Biochemist: A lysine on one strand of this target, a DUF2147 domain-containing protein from Pseudovibrio, sits amid the hydrophobic side chains of the binding site. What faces it? These are the sequences.

Target: MIRFLNASIKRLSIALSLFLLSYLHSFAGDPTGVWLRASGTSKIKITKCGEAYCGHLAWVKDPRNDIHNPDKSKRNRPLRGIQTVIDMKPDGENSWSGSLYNALDGKTYKGKMKLLSANKLSLKGCVLGGLICKGENWTRTQ

Starting minibinder: QNEKDEEKIIKILRMFRAIILENKKNGNGEDSEKTKKLEEAYKELAEFFESKFFDSDGDFDVDEEEFQEFFNQ

Predicted structure:
Amino acid sequence: MIRFLNASIKRLSIALSLFLLSYLHSFAGDPTGVWLRASGTSKIKITKCGEAYCGHLAWVKDPRNDIHNPDKSKRNRPLRGIQTVIDMKPDGENSWSGSLYNALDGKTYKGKMKLLSANKLSLKGCVLGGLICKGENWTRTQ
Amino acid sequence: QNEKDEEKIIKILRMFRAIILENKKNGNGEDSEKTKKLEEAYKELAEFFESKFFDSDGDFDVDEEEFQEFFNQ
């Protein structure tokens, strides 16, 4: 009886380990791509930047300049091409934290992003050290 | 849904204002470090809710444990 249990446990442990390794590989998500904001007014291209992820405005429905930027020398640059998703580093499974630049108010917020599915990305901007957040979901277009 | 989020925002702002006013009335050095921190947090929070960042229809989340830790600093 004990010999059969030990052999079965060893076989189950090996199979479970192989299954878990395969399972982990299947669930590693990639946030790179082109994402449409919930409002439909802009698309963000997320790419890898070193060990983090960064995002730049790839398309804007209403082309404008970065007029609220705290750096006066940057206020005449167009919004298309600016970095809005800043240095998103891993903080959990399919989850990252870094910063978000909002061109509408010229402020940079603590940012959180989470890949909810292959084509759905949660973005949150936070204040008070991450205590209070507002967010939306982005939809992959590429 | 949005009504619940607005109620949460108003409650939080009222709590900050009440704490700030009580600290000032109690004469704990009207410009004490704690009062300055609370006023800065209130200003930051009010500006955040007034901003167009992720429209006010978005999800709000407050970690109650982190919220308590913030006030204990």

Structural biologist: That is the target's Lys134, and the binder's Phe48, Phe54 and Phe60 lie against it. Every structure and outcome here is computed, with each substitution judged by how a prediction rates the interface, and nothing is measured. Each round starts from the template, the best design so far.

Biochemist: The first round is F70M. What does the binder's Phe70 touch?

Structural biologist: It rests on the target's Leu131 from helix 3. With methionine the modelled interface deteriorates, and the template stays. No reliable pose emerges, so contacts cannot explain the loss.

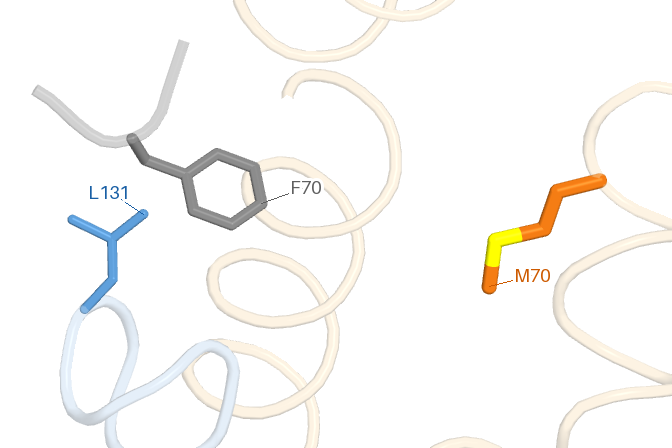
F70M is overlaid on the earlier pose beside Leu131, with the old side chain gray, the new one orange and target residues blue. Dashes in these pictures mark polar contacts in a single prediction; the discussion ignores those that don't recur across predictions.

Biochemist: What about D57E with D59E?

Structural biologist: The binder's loop residue Asp57 has no stable contact, and Asp59, in its strand, only grazes the target's Cys133, Lys134 and Gly135. The modelled interface improves, and both substitutions enter the template. Glu57 remains free, while Glu59 forms a backbone hydrogen bond with Gly135. Better strand pairing may be responsible, though neither substitution is tested alone.

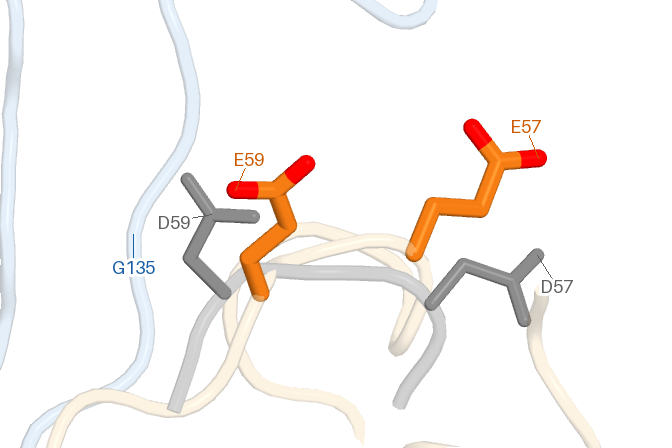
D59E and D57E are shown with the target's Gly135.

Biochemist: Next come F54K and F67Y.

Structural biologist: Phe54, in the binder's loop, nestles among the target's Arg37, Leu100, Leu123, Gly135, Glu136 and Trp138; Phe67, in helix 3, brushes Leu131 and Ile132. The pair makes the modelled interface deteriorate sharply and is dropped. There is no trustworthy pose, but a charge in that partly hydrophobic hollow is a plausible cause.

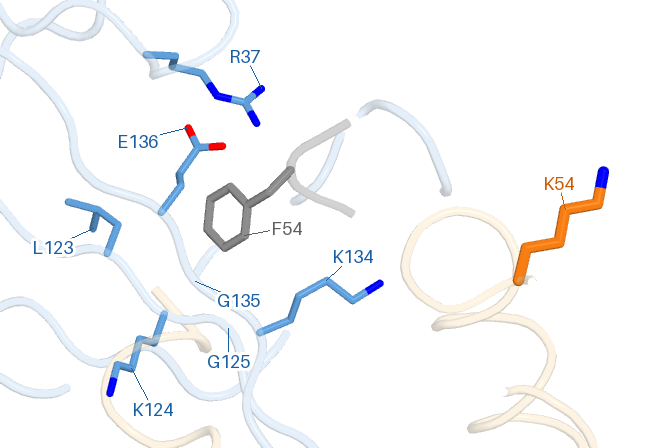
F54K is overlaid on the earlier pose near the target's Arg37, Leu123, Lys134 and Glu136.

Biochemist: And K52G with D55G, in the same loop?

Structural biologist: Lys52 skims the target's Asn102 and Leu104, and Asp55 hydrogen-bonds to its Ser39. Here the modelled interface improves, giving a new template. Gly52 only grazes Leu104, but the backbones of Gly55 and the binder's Phe53 now bond to Lys134, and that of Ser51 to Asn102. Glycine allows unusual backbone angles, so the pair may help the loop settle.

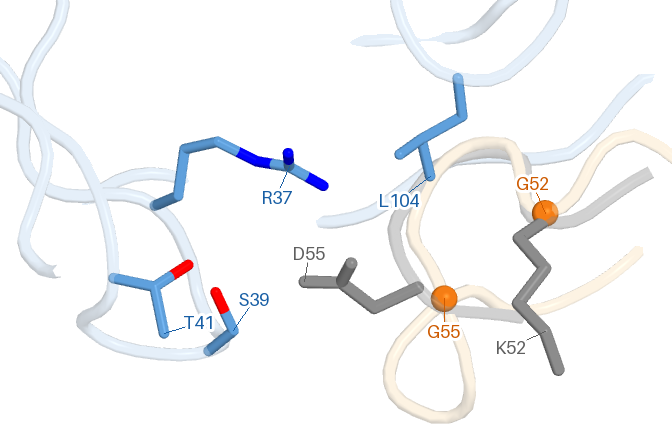
D55G and K52G appear with the target's Arg37, Ser39, Thr41 and Leu104.

Biochemist: How do F54L and E59Q fare?

Structural biologist: Phe54 now lies against the target's Leu123, Lys124 and Lys134 through Glu136, while Glu59 pairs with Gly135. The modelled interface is essentially unchanged, so the template stands. Leu54 retains the stretch from Lys134 to Glu136, and Gln59 keeps the backbone bond. A sizeable aliphatic side chain apparently can stand in for the ring.

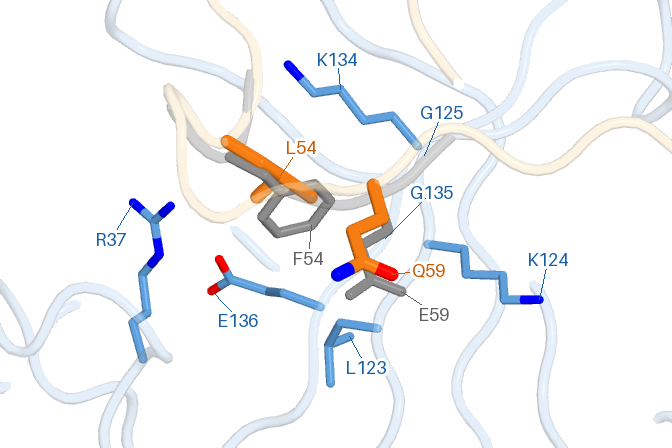
F54L and E59Q are shown near the target's Leu123, Lys124, Lys134, Gly135 and Glu136.

Biochemist: What does D61E do?

Structural biologist: Asp61, in the binder's strand, makes a salt bridge with the target's Lys124 and a backbone bond with Cys133. The modelled interface holds level, and aspartate stays. Glu61 preserves both links and adds packing on Lys124, suggesting that either acid reaches this flexible lysine.

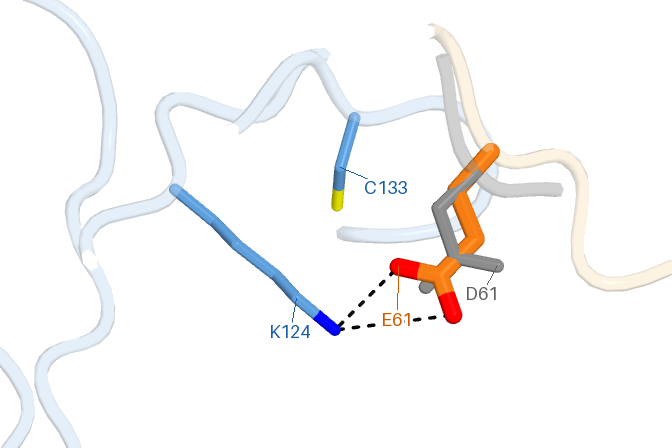
D61E is shown with the target's Lys124 and Cys133.

Biochemist: Then F16L together with F48W?

Structural biologist: Phe16, in helix 1, touches the target's Leu128. Phe48, in helix 2, sits on its Tyr109, Gly125, Val127, Cys133 and Lys134. A steep deterioration of the modelled interface rules the pair out. Leu16 loses its contact, and Trp48 trades Gly125 for Ile132. Leucine may be too short, tryptophan too bulky, or both.

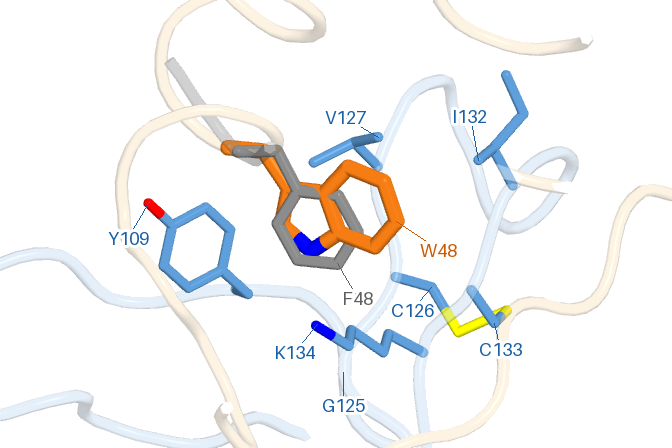
F48W is shown among the target's Tyr109, Gly125, Val127, Ile132 and Lys134.

Biochemist: What happens with F53L alone?

Structural biologist: This loop phenylalanine covers the target's Leu100, Asn102, Tyr109 and Gly125, and its backbone bonds to Lys134. The modelled interface improves, and Leu53 joins the template. It keeps Asn102, Gly125 and the backbone bond, while the binder's Phe48 gains Ile132. Perhaps the smaller side chain lets that neighboring ring seat better.

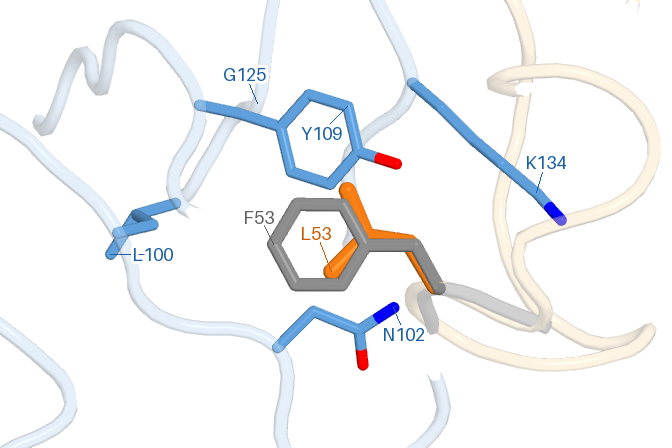
F53L appears with the target's Leu100, Asn102, Tyr109, Gly125 and Lys134.

Biochemist: Suppose F54K comes with E59F.

Structural biologist: Phe54 starts in its hollow by the target's Leu123, and Glu59 is paired with Gly135. The modelled interface deteriorates badly, so neither is kept. Phe59 holds the backbone bond and lies on Lys124, Gly135 and Glu136, but Lys54 finds no lasting contact, and the binder's Gly55 lets go of Lys134. Two poor results with Lys54 make it the likelier culprit, though it never appears alone.

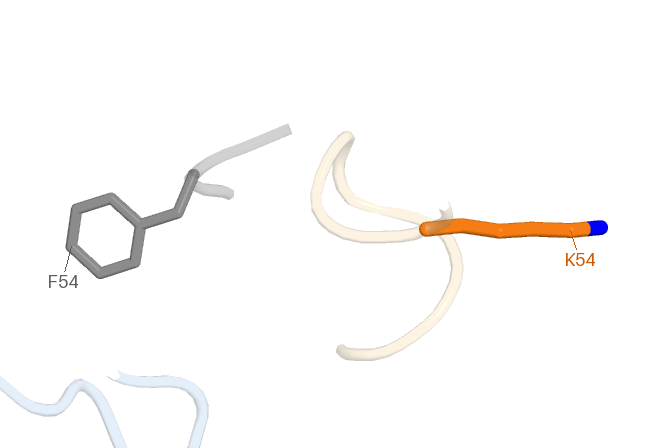
F54K is shown with the old binder overlaid on the new pose, and no target residue is near enough to draw.

Biochemist: And F54V with F60D?

Structural biologist: Both rings lean on the target's Lys134, Phe54 from the loop and Phe60 from the strand. The result is a large deterioration of the modelled interface, and the template stays. Val54 merely grazes Arg37 and Glu136, and Asp60 has no stable partner. The binder also loses backbone bonds from Leu53, Gly55 and Glu59. Bulky side chains around the lysine's aliphatic stem probably support that network.

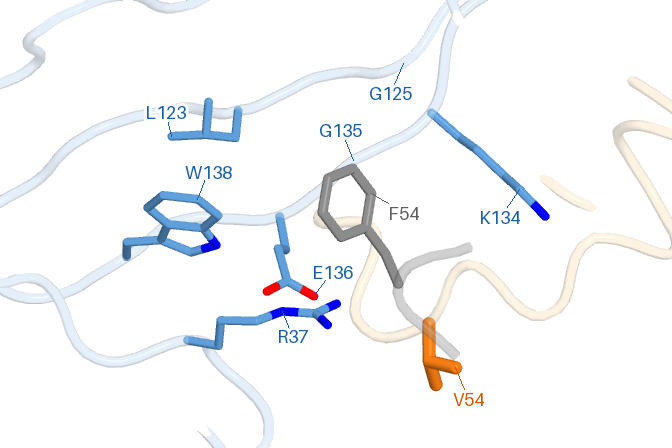
F54V is shown near the target's Arg37, Leu123, Lys134, Glu136 and Trp138.

Biochemist: What about E39K and E59D?

Structural biologist: Glu39, in the binder's helix 2, makes no steady contact; Glu59 has its backbone bond to the target's Gly135. The modelled interface deteriorates markedly, and both are discarded. Lys39 is still free and Asp59 still bonded, so the contacts offer no explanation. Aspartate's low preference for strands could contribute, as could added positive charge facing a lysine-rich target.

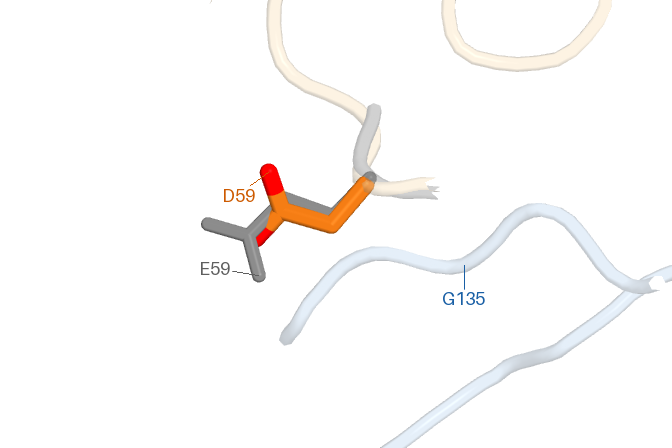
E59D is shown with the target's Gly135.

Biochemist: Now E47D with E66A.

Structural biologist: Glu47, in helix 2, forms a salt bridge with the target's Lys107, and Glu66, in helix 3, rests on Leu131. Little changes in the modelled interface, and the template is retained. Asp47 keeps the bridge, while Ala66 hardly reaches Leu131, so that contact seems dispensable.

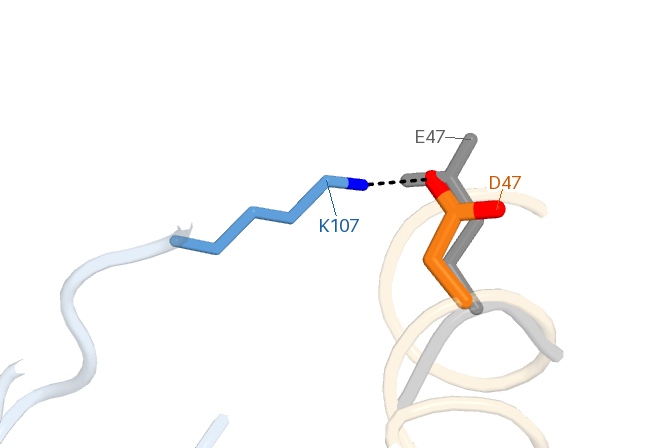
E47D is shown with the target's Lys107.

Biochemist: How about E59K and F60Y, side by side in the strand?

Structural biologist: Glu59 pairs with the target's Gly135, and Phe60 lies on Lys134. Together the substitutions improve the modelled interface and are carried forward. Lys59 and Tyr60 make those same contacts, leaving the gain unexplained. Lysine might suit the target's nearby Glu136, but no salt bridge appears and tyrosine could equally be responsible.

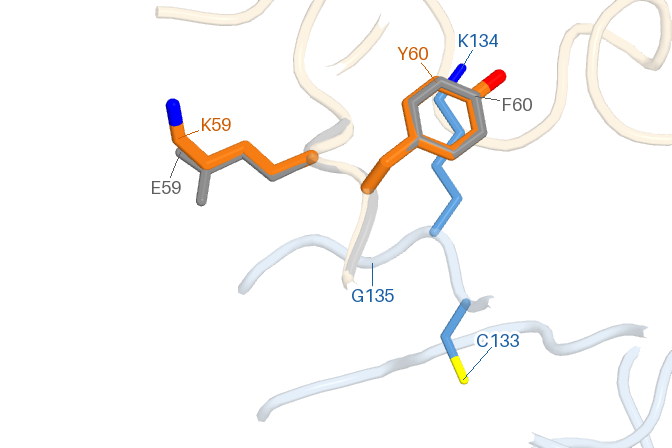
E59K and F60Y appear with the target's Cys133, Lys134 and Gly135.

Biochemist: What follows from L45F with K59E?

Structural biologist: Leu45, in helix 2, meets the target's Ile132, and Lys59 bonds to Gly135. The modelled interface deteriorates severely, so the template stands. Both contacts survive, but the binder's Phe16 leaves Leu128. Since earlier templates accommodate Glu59, I suspect that Phe45 crowds the helices, although the reversal may cost something too.

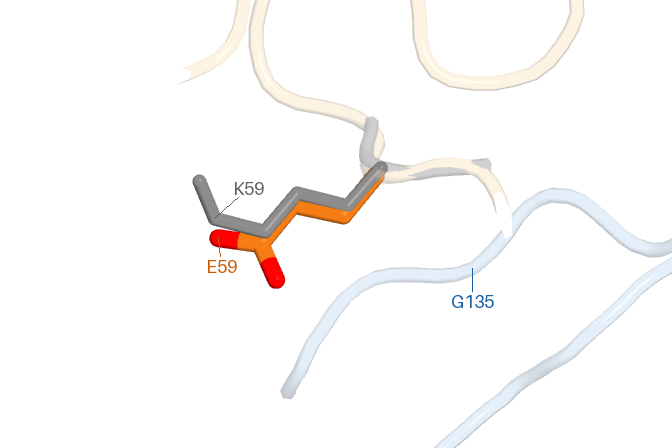
K59E is shown with the target's Gly135.

Biochemist: And E40A?

Structural biologist: Glu40, in the binder's helix 2, has no regular partner on the target. The modelled interface stays about the same, and glutamate remains. Alanine makes no steady contact either, as expected away from the binding face.

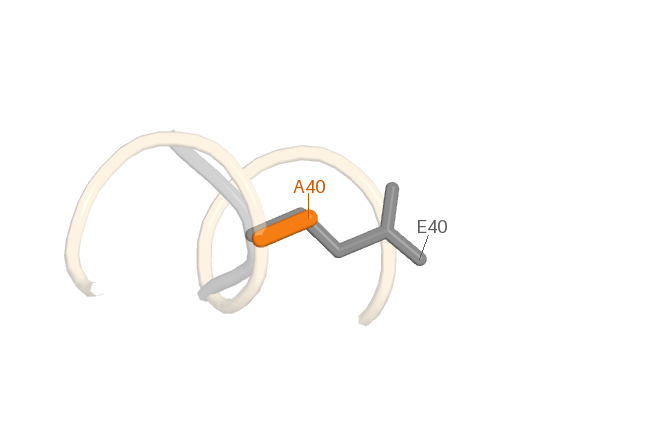
E40A is shown with no target residue close enough to draw.

Biochemist: What if D61E is combined with F70L?

Structural biologist: Asp61 links to the target's Lys124 and Cys133, and Phe70 covers Leu131. There is no appreciable shift in the modelled interface, nor a new template. Glu61 keeps both links. Leu70 scarcely touches Leu131, but the binder's Asp63 now rests there and Ile9 reaches Ile132, possibly compensating. The ring seems optional, though why methionine fares worse is unclear.

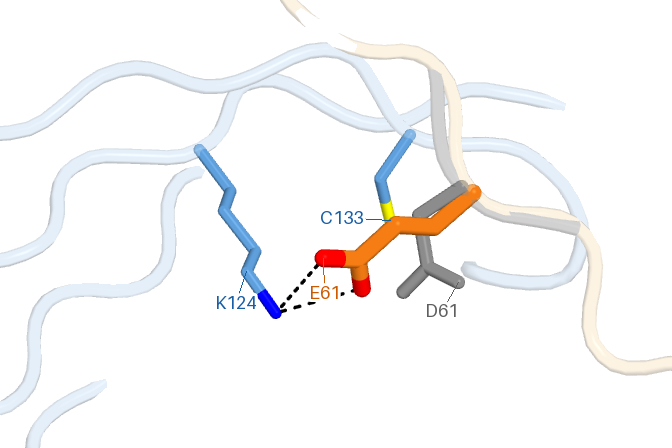
D61E appears beside the target's Lys124 and Cys133.

Biochemist: Next, A41Q and E66Q?

Structural biologist: Ala41, in helix 2, just brushes the target's Leu128, and Glu66 lies on Leu131. The modelled interface neither improves nor deteriorates noticeably, and neither is adopted. Gln41 settles against Leu128 and Gln66 keeps Leu131. Extra contact from a polar side chain seems worth little on this hydrophobic edge.

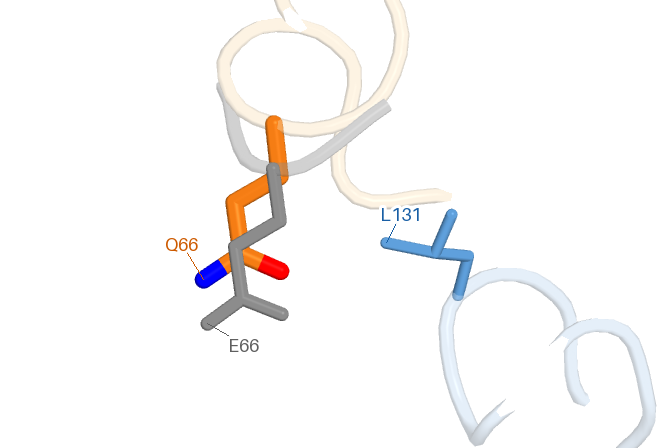
E66Q is shown with the target's Leu131.

Biochemist: What of E7Q with E50D?

Structural biologist: Neither Glu7 in helix 1 nor Glu50 in helix 2 steadily touches the target. The modelled interface is much as before, and the template stays. The replacements also remain unengaged, which probably explains the tolerance.

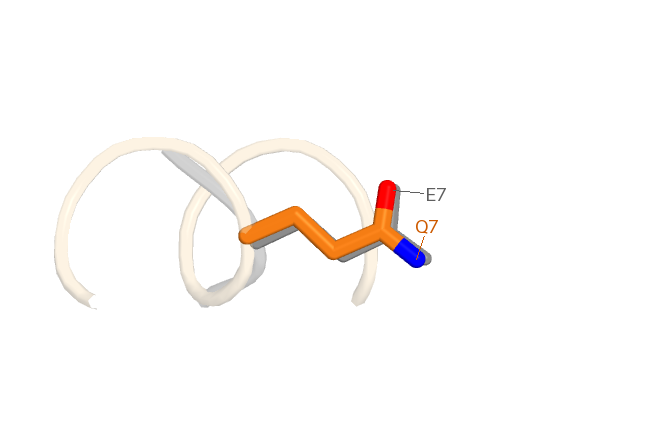
E7Q is shown without target residues, as none lies close enough.

Biochemist: And S56D?

Structural biologist: Ser56, in the binder's loop, has no stable target contact. The substitution leaves the modelled interface roughly where it is, and serine is kept. Asp56 finds no partner, so its charge presumably adds little.

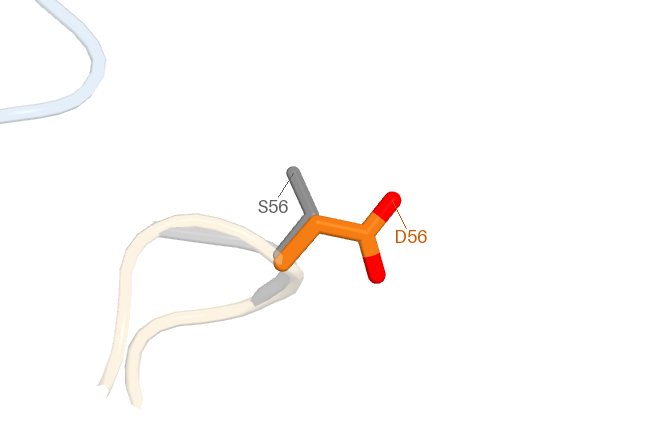
S56D is shown with no target residue in drawing range.

Biochemist: Which design comes out best overall?

Structural biologist: The template carrying K52G, F53L, D55G, D57E, D59K and F60Y. Its modelled interface is confidently predicted and greatly improved over the start.

Final sequence: QNEKDEEKIIKILRMFRAIILENKKNGNGEDSEKTKKLEEAYKELAEFFESGLFGSEGKYDVDEEEFQEFFNQ

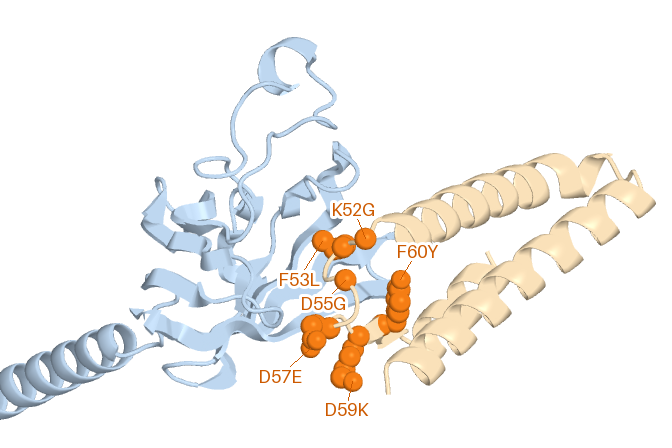
The final complex has the target in pale blue and the binder in pale orange, with side chains that differ from the start as orange spheres.

Biochemist: So what does this target want from a binder?

Structural biologist: The predictions favor backbone pairing along the target's Leu131 to Gly135, through binder positions 59, 61 and 63, with hydrophobic packing around it. That means phenylalanine at 48, phenylalanine or leucine at 54, and an aromatic ring at 60, all against Lys134. In the loop they prefer leucine at 53 and glycines at 52 and 55. The binder's Phe16 and Glu44 cover the target's Leu128, Leu45 and Val62 meet Ile132, and Phe70 covers Leu131. Either acid serves at 47 and 61, opposite the target's Lys107 and Lys124.

They disfavor methionine at 70. On evidence from paired substitutions only, they also argue against lysine or valine at 54, aspartate at 59 or 60, a smaller residue at 16, and larger ones at 45 or 48.